Target, a PqqD family protein from Streptomycetaceae: MREDEEMWTRVRPVSGVTGSVGAGGTLELRRDATGARWTGGASAAAMWIALQQHGWRLDATAIDLGRAWGMDPLLVRVALGRWVDELLEQGVVEDASEPCLRNNPPGGLSEQS

Starting binder, an antibody Fv: VH: QVQLVQSGAEVKKPGASVKVSCKAFGYTFTDYLMHWVRQAPGQGLEWVGWIEPENGETNYAQKFQGRVTMTRDTSISTAYMELSRLRSDDTAVYYCARESYPSFFLHYMSYWGQGTMVTVSS VL: DIQMTQSPSSVSASVGDRVTIACRASQSVLFDLNWYQQRPGKAPQLLIYAASRLKSGVPSRFSGSGSGTDFTLTINSLQPEDFATYYCQQDGSDRYTFGGGTKLEIK

Computed backbone of the complex, before any changes:
């Protein structure tokens, strides 16, 4: 019943944050109201696009990127999770895990913000 | 065979400008970013910037903003880097390097020119 | 700009030794980290891209690992031709940076 809570961790962009892919495949994230910006390389751009494609679900995203990159999906999941943690800390994304699963995970993300 | 051939060594005084050229052979010049990297004698590599040859878009390292201008002439497959208000610590070998395209999308510098020594001395 | 810190700045080693070189980024670059070899008097040459992928023609004694902020280049069974300076370079943002380099000297 609760064994899959950490595997379904999900985020969403904070309202007013937009992303674009620039020359050379780089990612730019911008807060529209202030013009604040963050940049990333090709791996970040791919992660951002794939998150959008997979409803911002980290596990599904990592499986897809692992397949596309020919990499172990668990390795991708660790890297993706650490990057998303940075985005959470910076207020670029927010926790959007499901309520029933988010509140009781052993070691999972919490919606309590 | 991909080859990048750079202009010859330059000796300049402080306050002058220098323009280094890089002619590309063996590939479609407009398809790949061109980087410029410098190396002072006995020192490490330092990224200066890139130019996208198709549209002329550039991106410079913060340190060089306001002093560097990168341009190109697509009719002769040649990239240029101009550095102004030269100082003695701009003495370095300047390399052009072609980015490896494409996507998800590896941005390493796989083909390098031979380098152009720029000496700035009073 | 993302600061890249390499260590050690130099190392002396013997033929046949295993050598490791570290590279740390001031913020995550995910897998967007490349390694170059520069022999004296020559332009740099790419060894490893995307943290761990060997460029075609690079000997298998070279390997790269890491993601995020911490990366390692390893040379197994050091050969005389490996005397060179090694640089990491991040392409995990819109402005690239190199590490300070590690000079490998053969005893």
């Amino acid at each position: 019943m609760r064994e899959d809570e950490e595997m379904w961790t999900r985020v969403r962009p904070v309202s007013g944050v937009t992303g674009s892919v620039g020359a050379g495949g780089t990612l730019e994230l911008r807060r529209d109201a202030t013009g604040a910006r963050w940049t990333g390389g090709a791996s970040a751009a791919a992660m951002w696009i794939a998150l959008q494609q997979h409803g911002w679900r980290l596990d599904a995203t990592a499986i897809d990127l692992g397949r596309a990159w020919g990499m172990d999906p668990l390795l991708v999941r660790v890297a993706l999770g650490r990057w998303v943690d940075e985005l959470l800390e910076q207020g670029v994304v927010e926790d959007a895990s499901e309520p029933c699963l988010r509140n009781n995970p052993p070691g999972g993300l919490s919606e309590q913000s | 065979q991909v080859q990048l051939v750079q202009s010859g060594a330059e000796v300049k005084k402080p306050g002058a400008s220098v323009k280094v050229s890089c002619k590309a052979f063996g590939y479609t010049f407009t398809d790949y970013l061109m980087h410029w990297v410098r190396q002072a004698p006995g020192q490490g590599l330092e990224w200066v910037g890139w130019i996208e040859p198709e549209n002329g878009e550039t991106n410079y390292a913060q340190k060089f903003q306001g002093r560097v201008t990168m341009t190109r002439d697509t009719s002769i497959s040649t990239a240029y880097m101009e550095l102004s208000r030269l100082r003695s610590d701009d003495t370095a070998v300047y390399y052009c390097a072609r980015e490896s395209y494409p996507s998800f999308f590896l941005h390493y510098m796989s083909y390098w020119g031979q380098g152009t020594m720029v000496t700035v001395s009073s | 700009d993302i600061q890249m810190t390499q260590s050690p700045s130099s190392v002396s080693a013997s033929v046949g030794d295993r050598v490791t070189i570290a590279c740390r980024a001031s913020q995550s670059v995910l897998f967007d980290l490349n390694w170059y070899q520069q022999r004296p008097g020559k332009a740099p040459q790419l060894l490893i891209y995307a943290a761990s992928r060997l460029k075609s023609g690079v000997p298998s004694r070279f390997s790269g690992s890491g993601s995020g902020t911490d990366f390692t280049l390893t040379i197994n069974s050091l050969q005389p031709e490996d005397f060179a300076t090694y640089y990491c370079q991040q392409d995990g943002s819109d402005r690239y940076t190199f590490g300070g380099g590690t000079k490998l000297e053969i005893k």

The site on the target includes Ala23 to Thr26, Arg37 to Met47, and a largely hydrophobic patch around Trp69, Met71, Ala79 and Trp83. Binder residues are marked VH or VL, unmarked residues are the target's, and numbering is sequential along each chain. All structures and binding changes here are computed predictions, not laboratory measurements. Each mutant is built on and compared with the parent, the best design so far.

Problem: Keep, cut or indifferent: VH H107G with VL L30I/D94S?

Solution: Indifferent; predicted binding is about flat, and the parent stays. VH Gly107 loses histidine's hydrogen bond to the Gly24 backbone and its packing on Gly24 and Ala42. VL Ser94 gives up a salt bridge to Arg37, while VL Ile30 keeps leucine's contacts with Ser43, Ala44, Met47 and Trp83. The lost contacts may matter little, or the substitutions may offset one another.

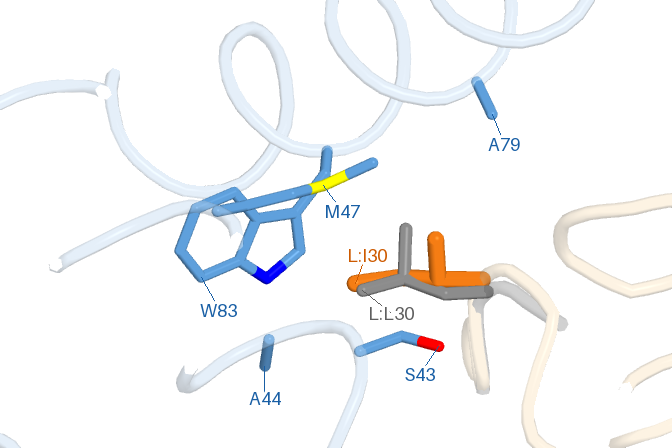
VL L30I, with the old side chain gray, the new one orange, and target Ser43, Ala44, Met47, Ala79 and Trp83 blue. Each close-up shows one of several predicted models, with close polar atoms joined by dashes; the text follows the consensus of the predictions, so the two can differ.

Problem: Does binding rise after VL S28F?

Solution: No, it is predicted to stay about level, so the substitution is dropped. Serine only grazes Glu86, whereas phenylalanine lies against Arg82 and Trp83, and VH Phe105 gains contact with Trp69. The extra packing brings no evident benefit.

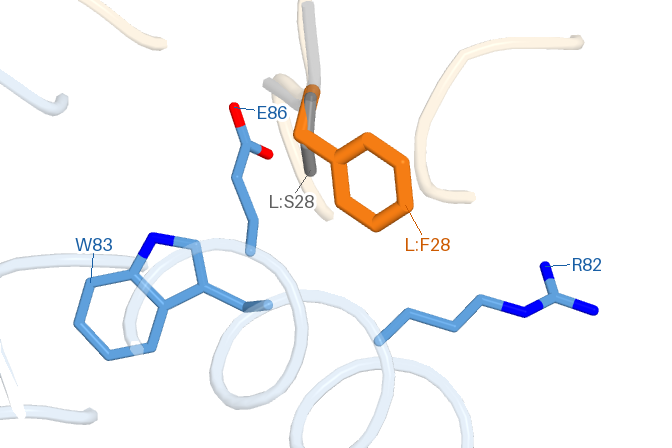
VL S28F beside target Arg82, Trp83 and Glu86.

Problem: What does VL D32Y do to binding?

Solution: Predicted binding becomes far weaker. The aspartate hydrogen-bonds to the backbone of Ala42 and Ser43 and to the Ser43 side chain. A small carboxylate suits the exposed amides at the start of a helix, and bulky tyrosine probably cannot stand in for it. The mutant cannot be reliably placed on the target.

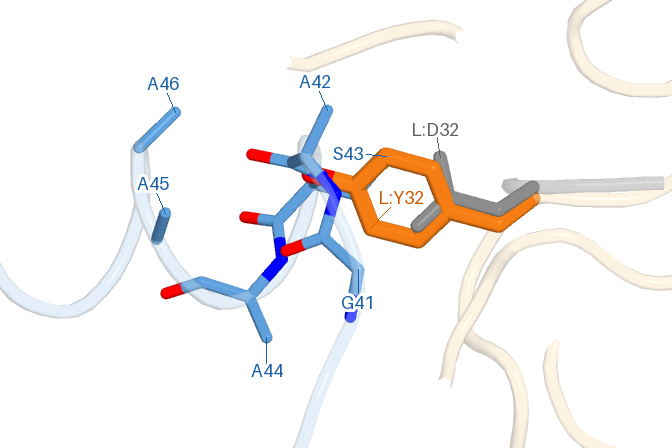
VL D32Y laid onto the parent's pose, beside target Gly41 to Ala46.

Problem: Were the binder to carry VL S28F/F31L/D32L, how would it fare?

Solution: Likely far worse than the parent, and no dependable binding arrangement emerges. In the parent, VL Phe31 rests on Trp69, Met71 and Ala79, which leucine may cover less well. VL Leu32 cannot make aspartate's side-chain hydrogen bonds. Since VL S28F alone is neutral, suspicion falls on these two.

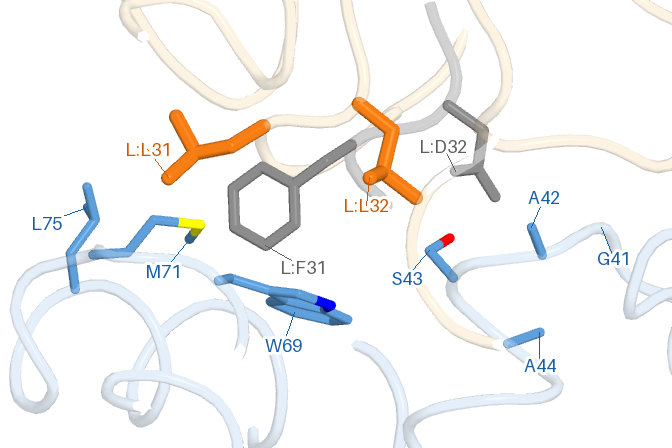
VL F31L/D32L beside target Gly41 to Ala44, Trp69, Met71 and Leu75.

Problem: Weaker or stronger: the binder with VL D91S?

Solution: Far stronger in the prediction, and this mutant becomes the parent. Both aspartate and serine only brush Gly41 and Ala42, though VH Phe105 gains packing on Trp69. Removing a charge at the interface may help in this setting, but the contacts do not explain so large a gain.

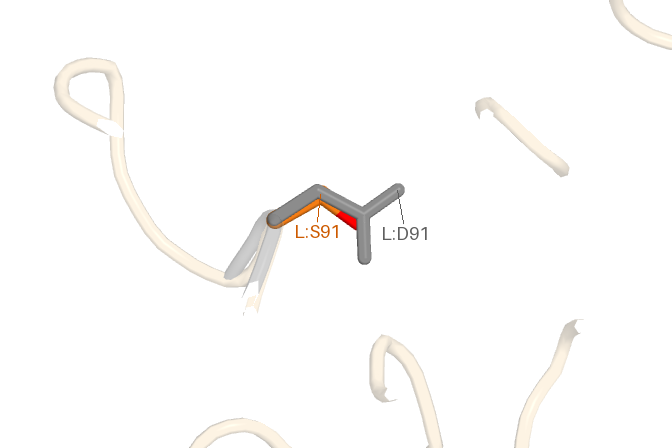
VL D91S, with no target residue near enough to be drawn.

Problem: Would ordering VL L30G give me a better binder?

Solution: No, a far worse one is predicted, with no trustworthy placement on the target. Leucine spans Ser43, Ala44, Met47, Ala79 and Trp83. Glycine removes that hydrophobic cover and may also loosen the loop carrying VL Phe31 and VL Asp32.

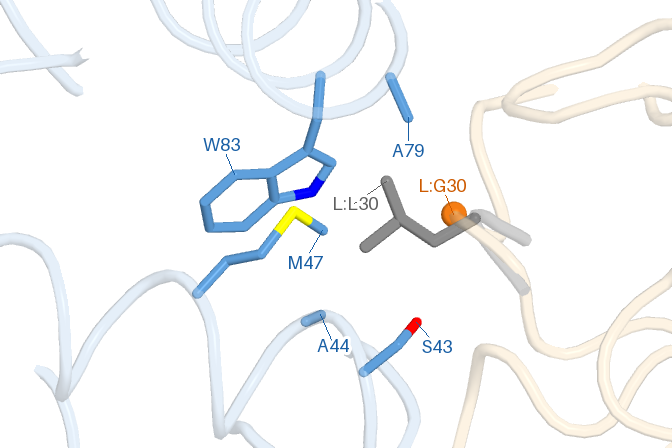
VL L30G beside target Ser43, Ala44, Met47, Ala79 and Trp83.

Problem: What is the call on VH H107Y: keep, cut or indifferent?

Solution: Keep; predicted binding improves, making this the parent. Histidine touches Gly24 and hydrogen-bonds to its backbone. Tyrosine gives up that bond but lies across Gly24, Gly25 and Ala42, plausibly because glycines leave a flat surface for a broad ring. Nearby, VH Phe104 gains a backbone hydrogen bond to Trp69, and VH Phe105 shifts from Trp69 to Gly25 and Ala45, while VL loses some packing on Ala79 and Gly41.

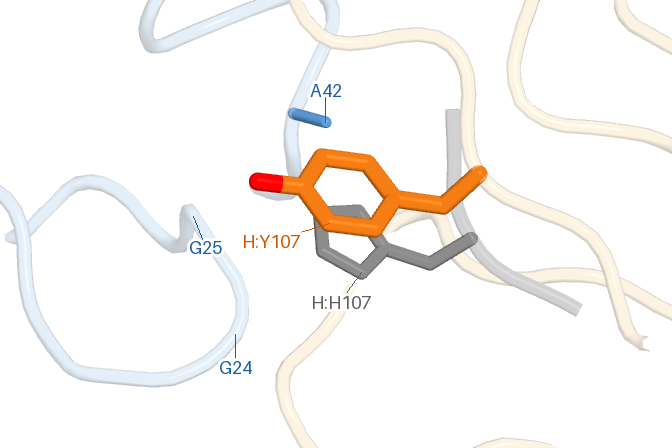
VH H107Y beside target Gly24, Gly25 and Ala42.

Problem: Does binding rise after VH Y107G with VL R53K/G92S?

Solution: No, it is predicted to fall sharply. VH Gly107 loses all the ring's packing, and VH Phe104 loses its hydrogen bond to Trp69. VL Lys53 and VL Ser92 preserve the bonds to the Trp69 and Gly41 backbones, respectively. The missing ring is a plausible cause, but it is not isolated, and glycine here was tolerated in the first mutant.

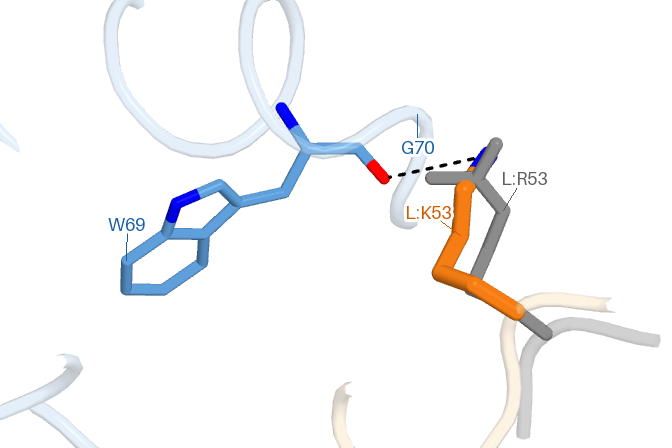
VL R53K beside target Trp69 and Gly70.

Problem: What consequence does VH F104D with VL L30I/S91D have for binding?

Solution: Essentially none is predicted, and the parent stays. VH Asp104 keeps the Ala68 contact and the backbone bond to Trp69, VL Ile30 packs as leucine does, and VL Asp91 still only skims Gly41 and Ala42. Undoing VL D91S costs nothing evident here, so its benefit may depend on context, or the other substitutions may compensate.

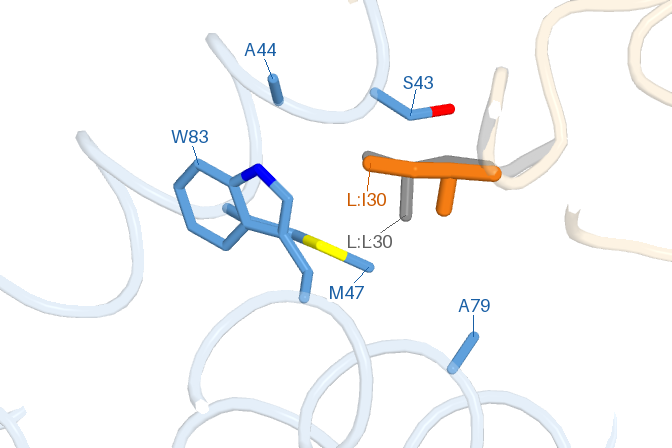
VL L30I beside target Ser43, Ala44, Met47, Ala79 and Trp83.

Problem: How would a binder carrying VL F31W fare relative to the parent?

Solution: It is expected to do worse. Tryptophan retains Trp69, Met71 and Ala79 but trades Val76 for Met47. VH Phe104 loses its backbone bond, and VH Phe105 leaves Gly25 and Ala42 for Trp69. The larger ring may nudge the VH loop aside, outweighing new bonds from VL Asp94 to Arg37 and Thr39.

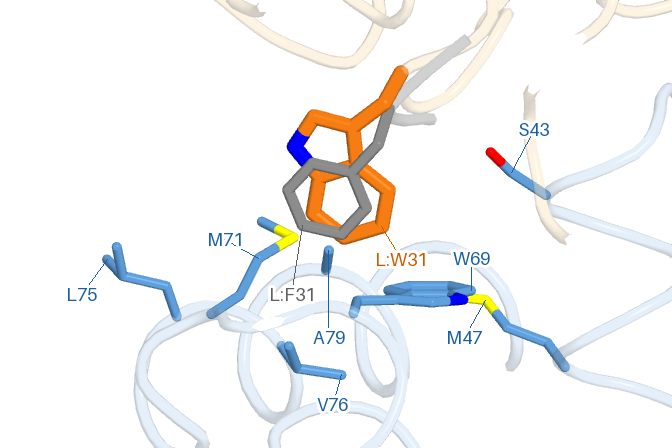
VL F31W among target Met47, Trp69, Met71, Val76 and Ala79.

Problem: Weaker or stronger: VH Y107G with VL L30G/R53K?

Solution: Far weaker by prediction, with no reliable complex to inspect. The glycines remove both the ring over Gly24, Gly25 and Ala42 and the leucine against Met47 and Trp83. VL L30G alone is already very damaging, so the result says little about the lysine.

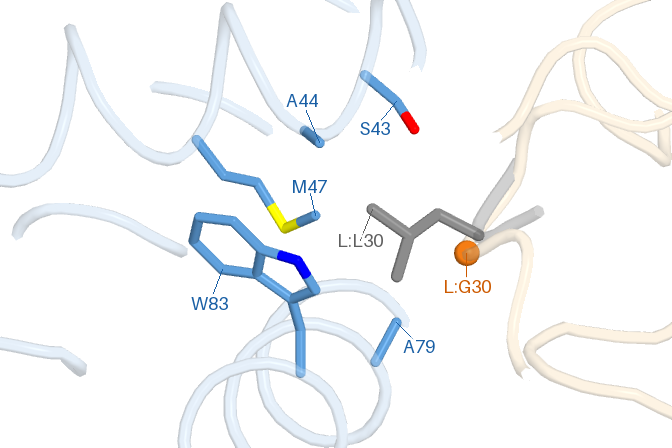
VL L30G beside target Ser43, Ala44, Met47, Ala79 and Trp83.

Problem: Would ordering VH L33H/L106Y with VL S93Q improve on what I have?

Solution: No, the predicted binder is far worse. VH Leu106 sits against Trp69, whereas tyrosine only grazes it, Ala42 and Ala68. VH Phe104 loses its backbone bond, and VH Phe105 its contacts with Gly25 and Ala42. VH position 33 and VL position 93 are marginal contacts before and after, so poor fit of the tyrosine is a reasonable but unproven explanation.

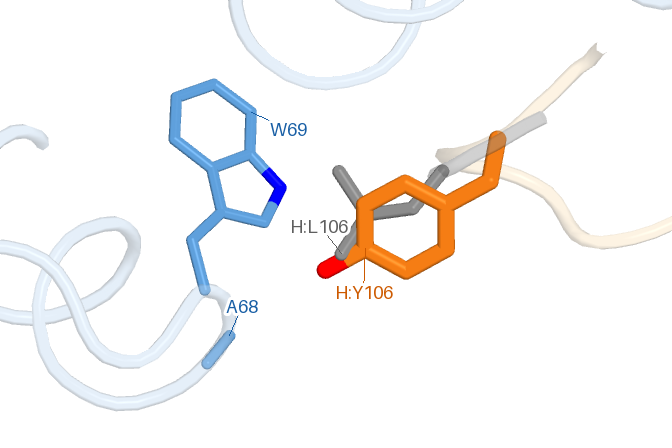
VH L106Y beside target Ala68 and Trp69.

Problem: Keep, cut or indifferent: VH E52D/F104E with VL G92S?

Solution: Cut; predicted binding worsens. VH Asp52 stays at the fringe of Ala23, VH Glu104 keeps its hold on Ala68 and Trp69, and VL Ser92 keeps the backbone bond to Gly41. Elsewhere, VH Phe105 leaves Gly25 and VL Arg53 adds packing on Trp69. These small shifts do not explain the loss, though both mutants carrying VL G92S fare poorly.

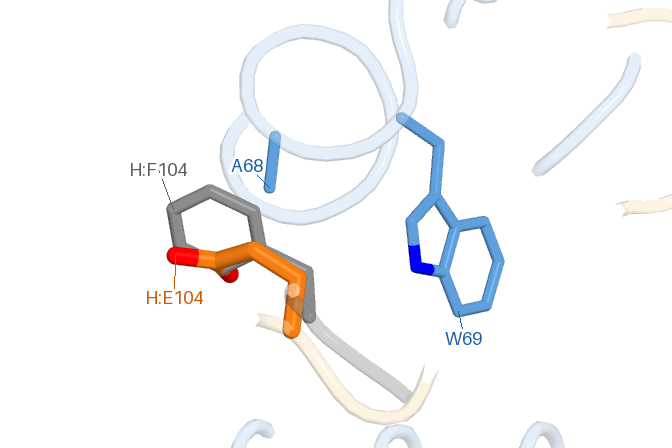
VH F104E beside target Ala68 and Trp69.

Problem: Does binding rise after VH P102D/F104Q with VL R53K?

Solution: Yes, it is predicted to rise, and all three are kept. VH Gln104 lies against Ala68 and Trp69 without the earlier backbone bond. VL Lys53 retains arginine's bond to the Trp69 backbone, and VH Asp102, like proline, makes no lasting contact. VL Phe31 gains a backbone hydrogen bond to Ser43, VL Asp32 meets Gly41 and VL Asp94 meets Thr39, while VH Phe105 leaves Gly25, Ala42 and Ala45. The VL loops may settle more closely, but no single substitution can be credited.

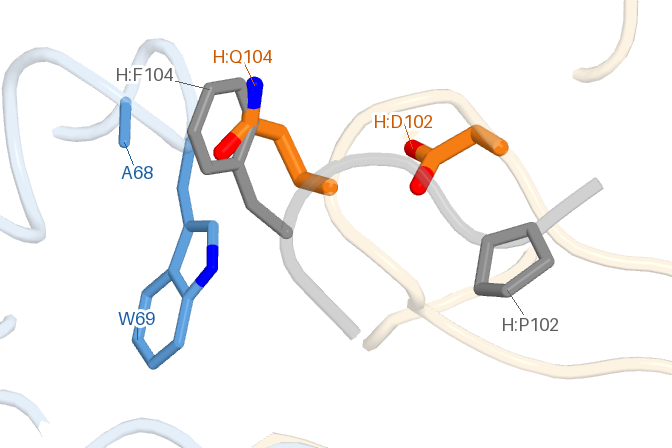
VH P102D/F104Q with target Ala68 and Trp69.

The best design overall carries VH P102D/F104Q/H107Y and VL R53K/D91S. It is predicted to bind far better than the start, with a confidently modelled interface.

Its sequence: VH: QVQLVQSGAEVKKPGASVKVSCKAFGYTFTDYLMHWVRQAPGQGLEWVGWIEPENGETNYAQKFQGRVTMTRDTSISTAYMELSRLRSDDTAVYYCARESYDSQFLYYMSYWGQGTMVTVSS VL: DIQMTQSPSSVSASVGDRVTIACRASQSVLFDLNWYQQRPGKAPQLLIYAASKLKSGVPSRFSGSGSGTDFTLTINSLQPEDFATYYCQQSGSDRYTFGGGTKLEIK

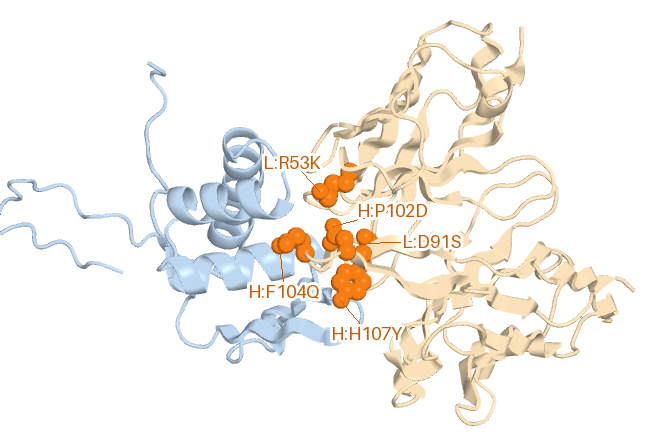
The final complex, with the target pale blue, the binder pale orange and side chains that differ from the start as orange spheres.

The predictions favor an interface built on three adjacent VL residues: leucine or isoleucine at 30 against Met47 and Trp83, phenylalanine at 31 against Trp69 and Met71, and aspartate at 32 bonding to Ala42 and Ser43. They prefer tyrosine to histidine at VH 107, over Gly24 and Gly25, and serine at VL 91, though that benefit may depend on context.

With less certainty, they favor keeping VH Leu106 on Trp69, VL Gly92 beside Gly41, and lysine or arginine at VL 53 to reach the Trp69 backbone. VH position 104 need not be aromatic. They disfavor glycine at VL 30, tryptophan at VL 31 and bulky, uncharged residues at VL 32, and probably also the loss of the tyrosine ring at VH 107.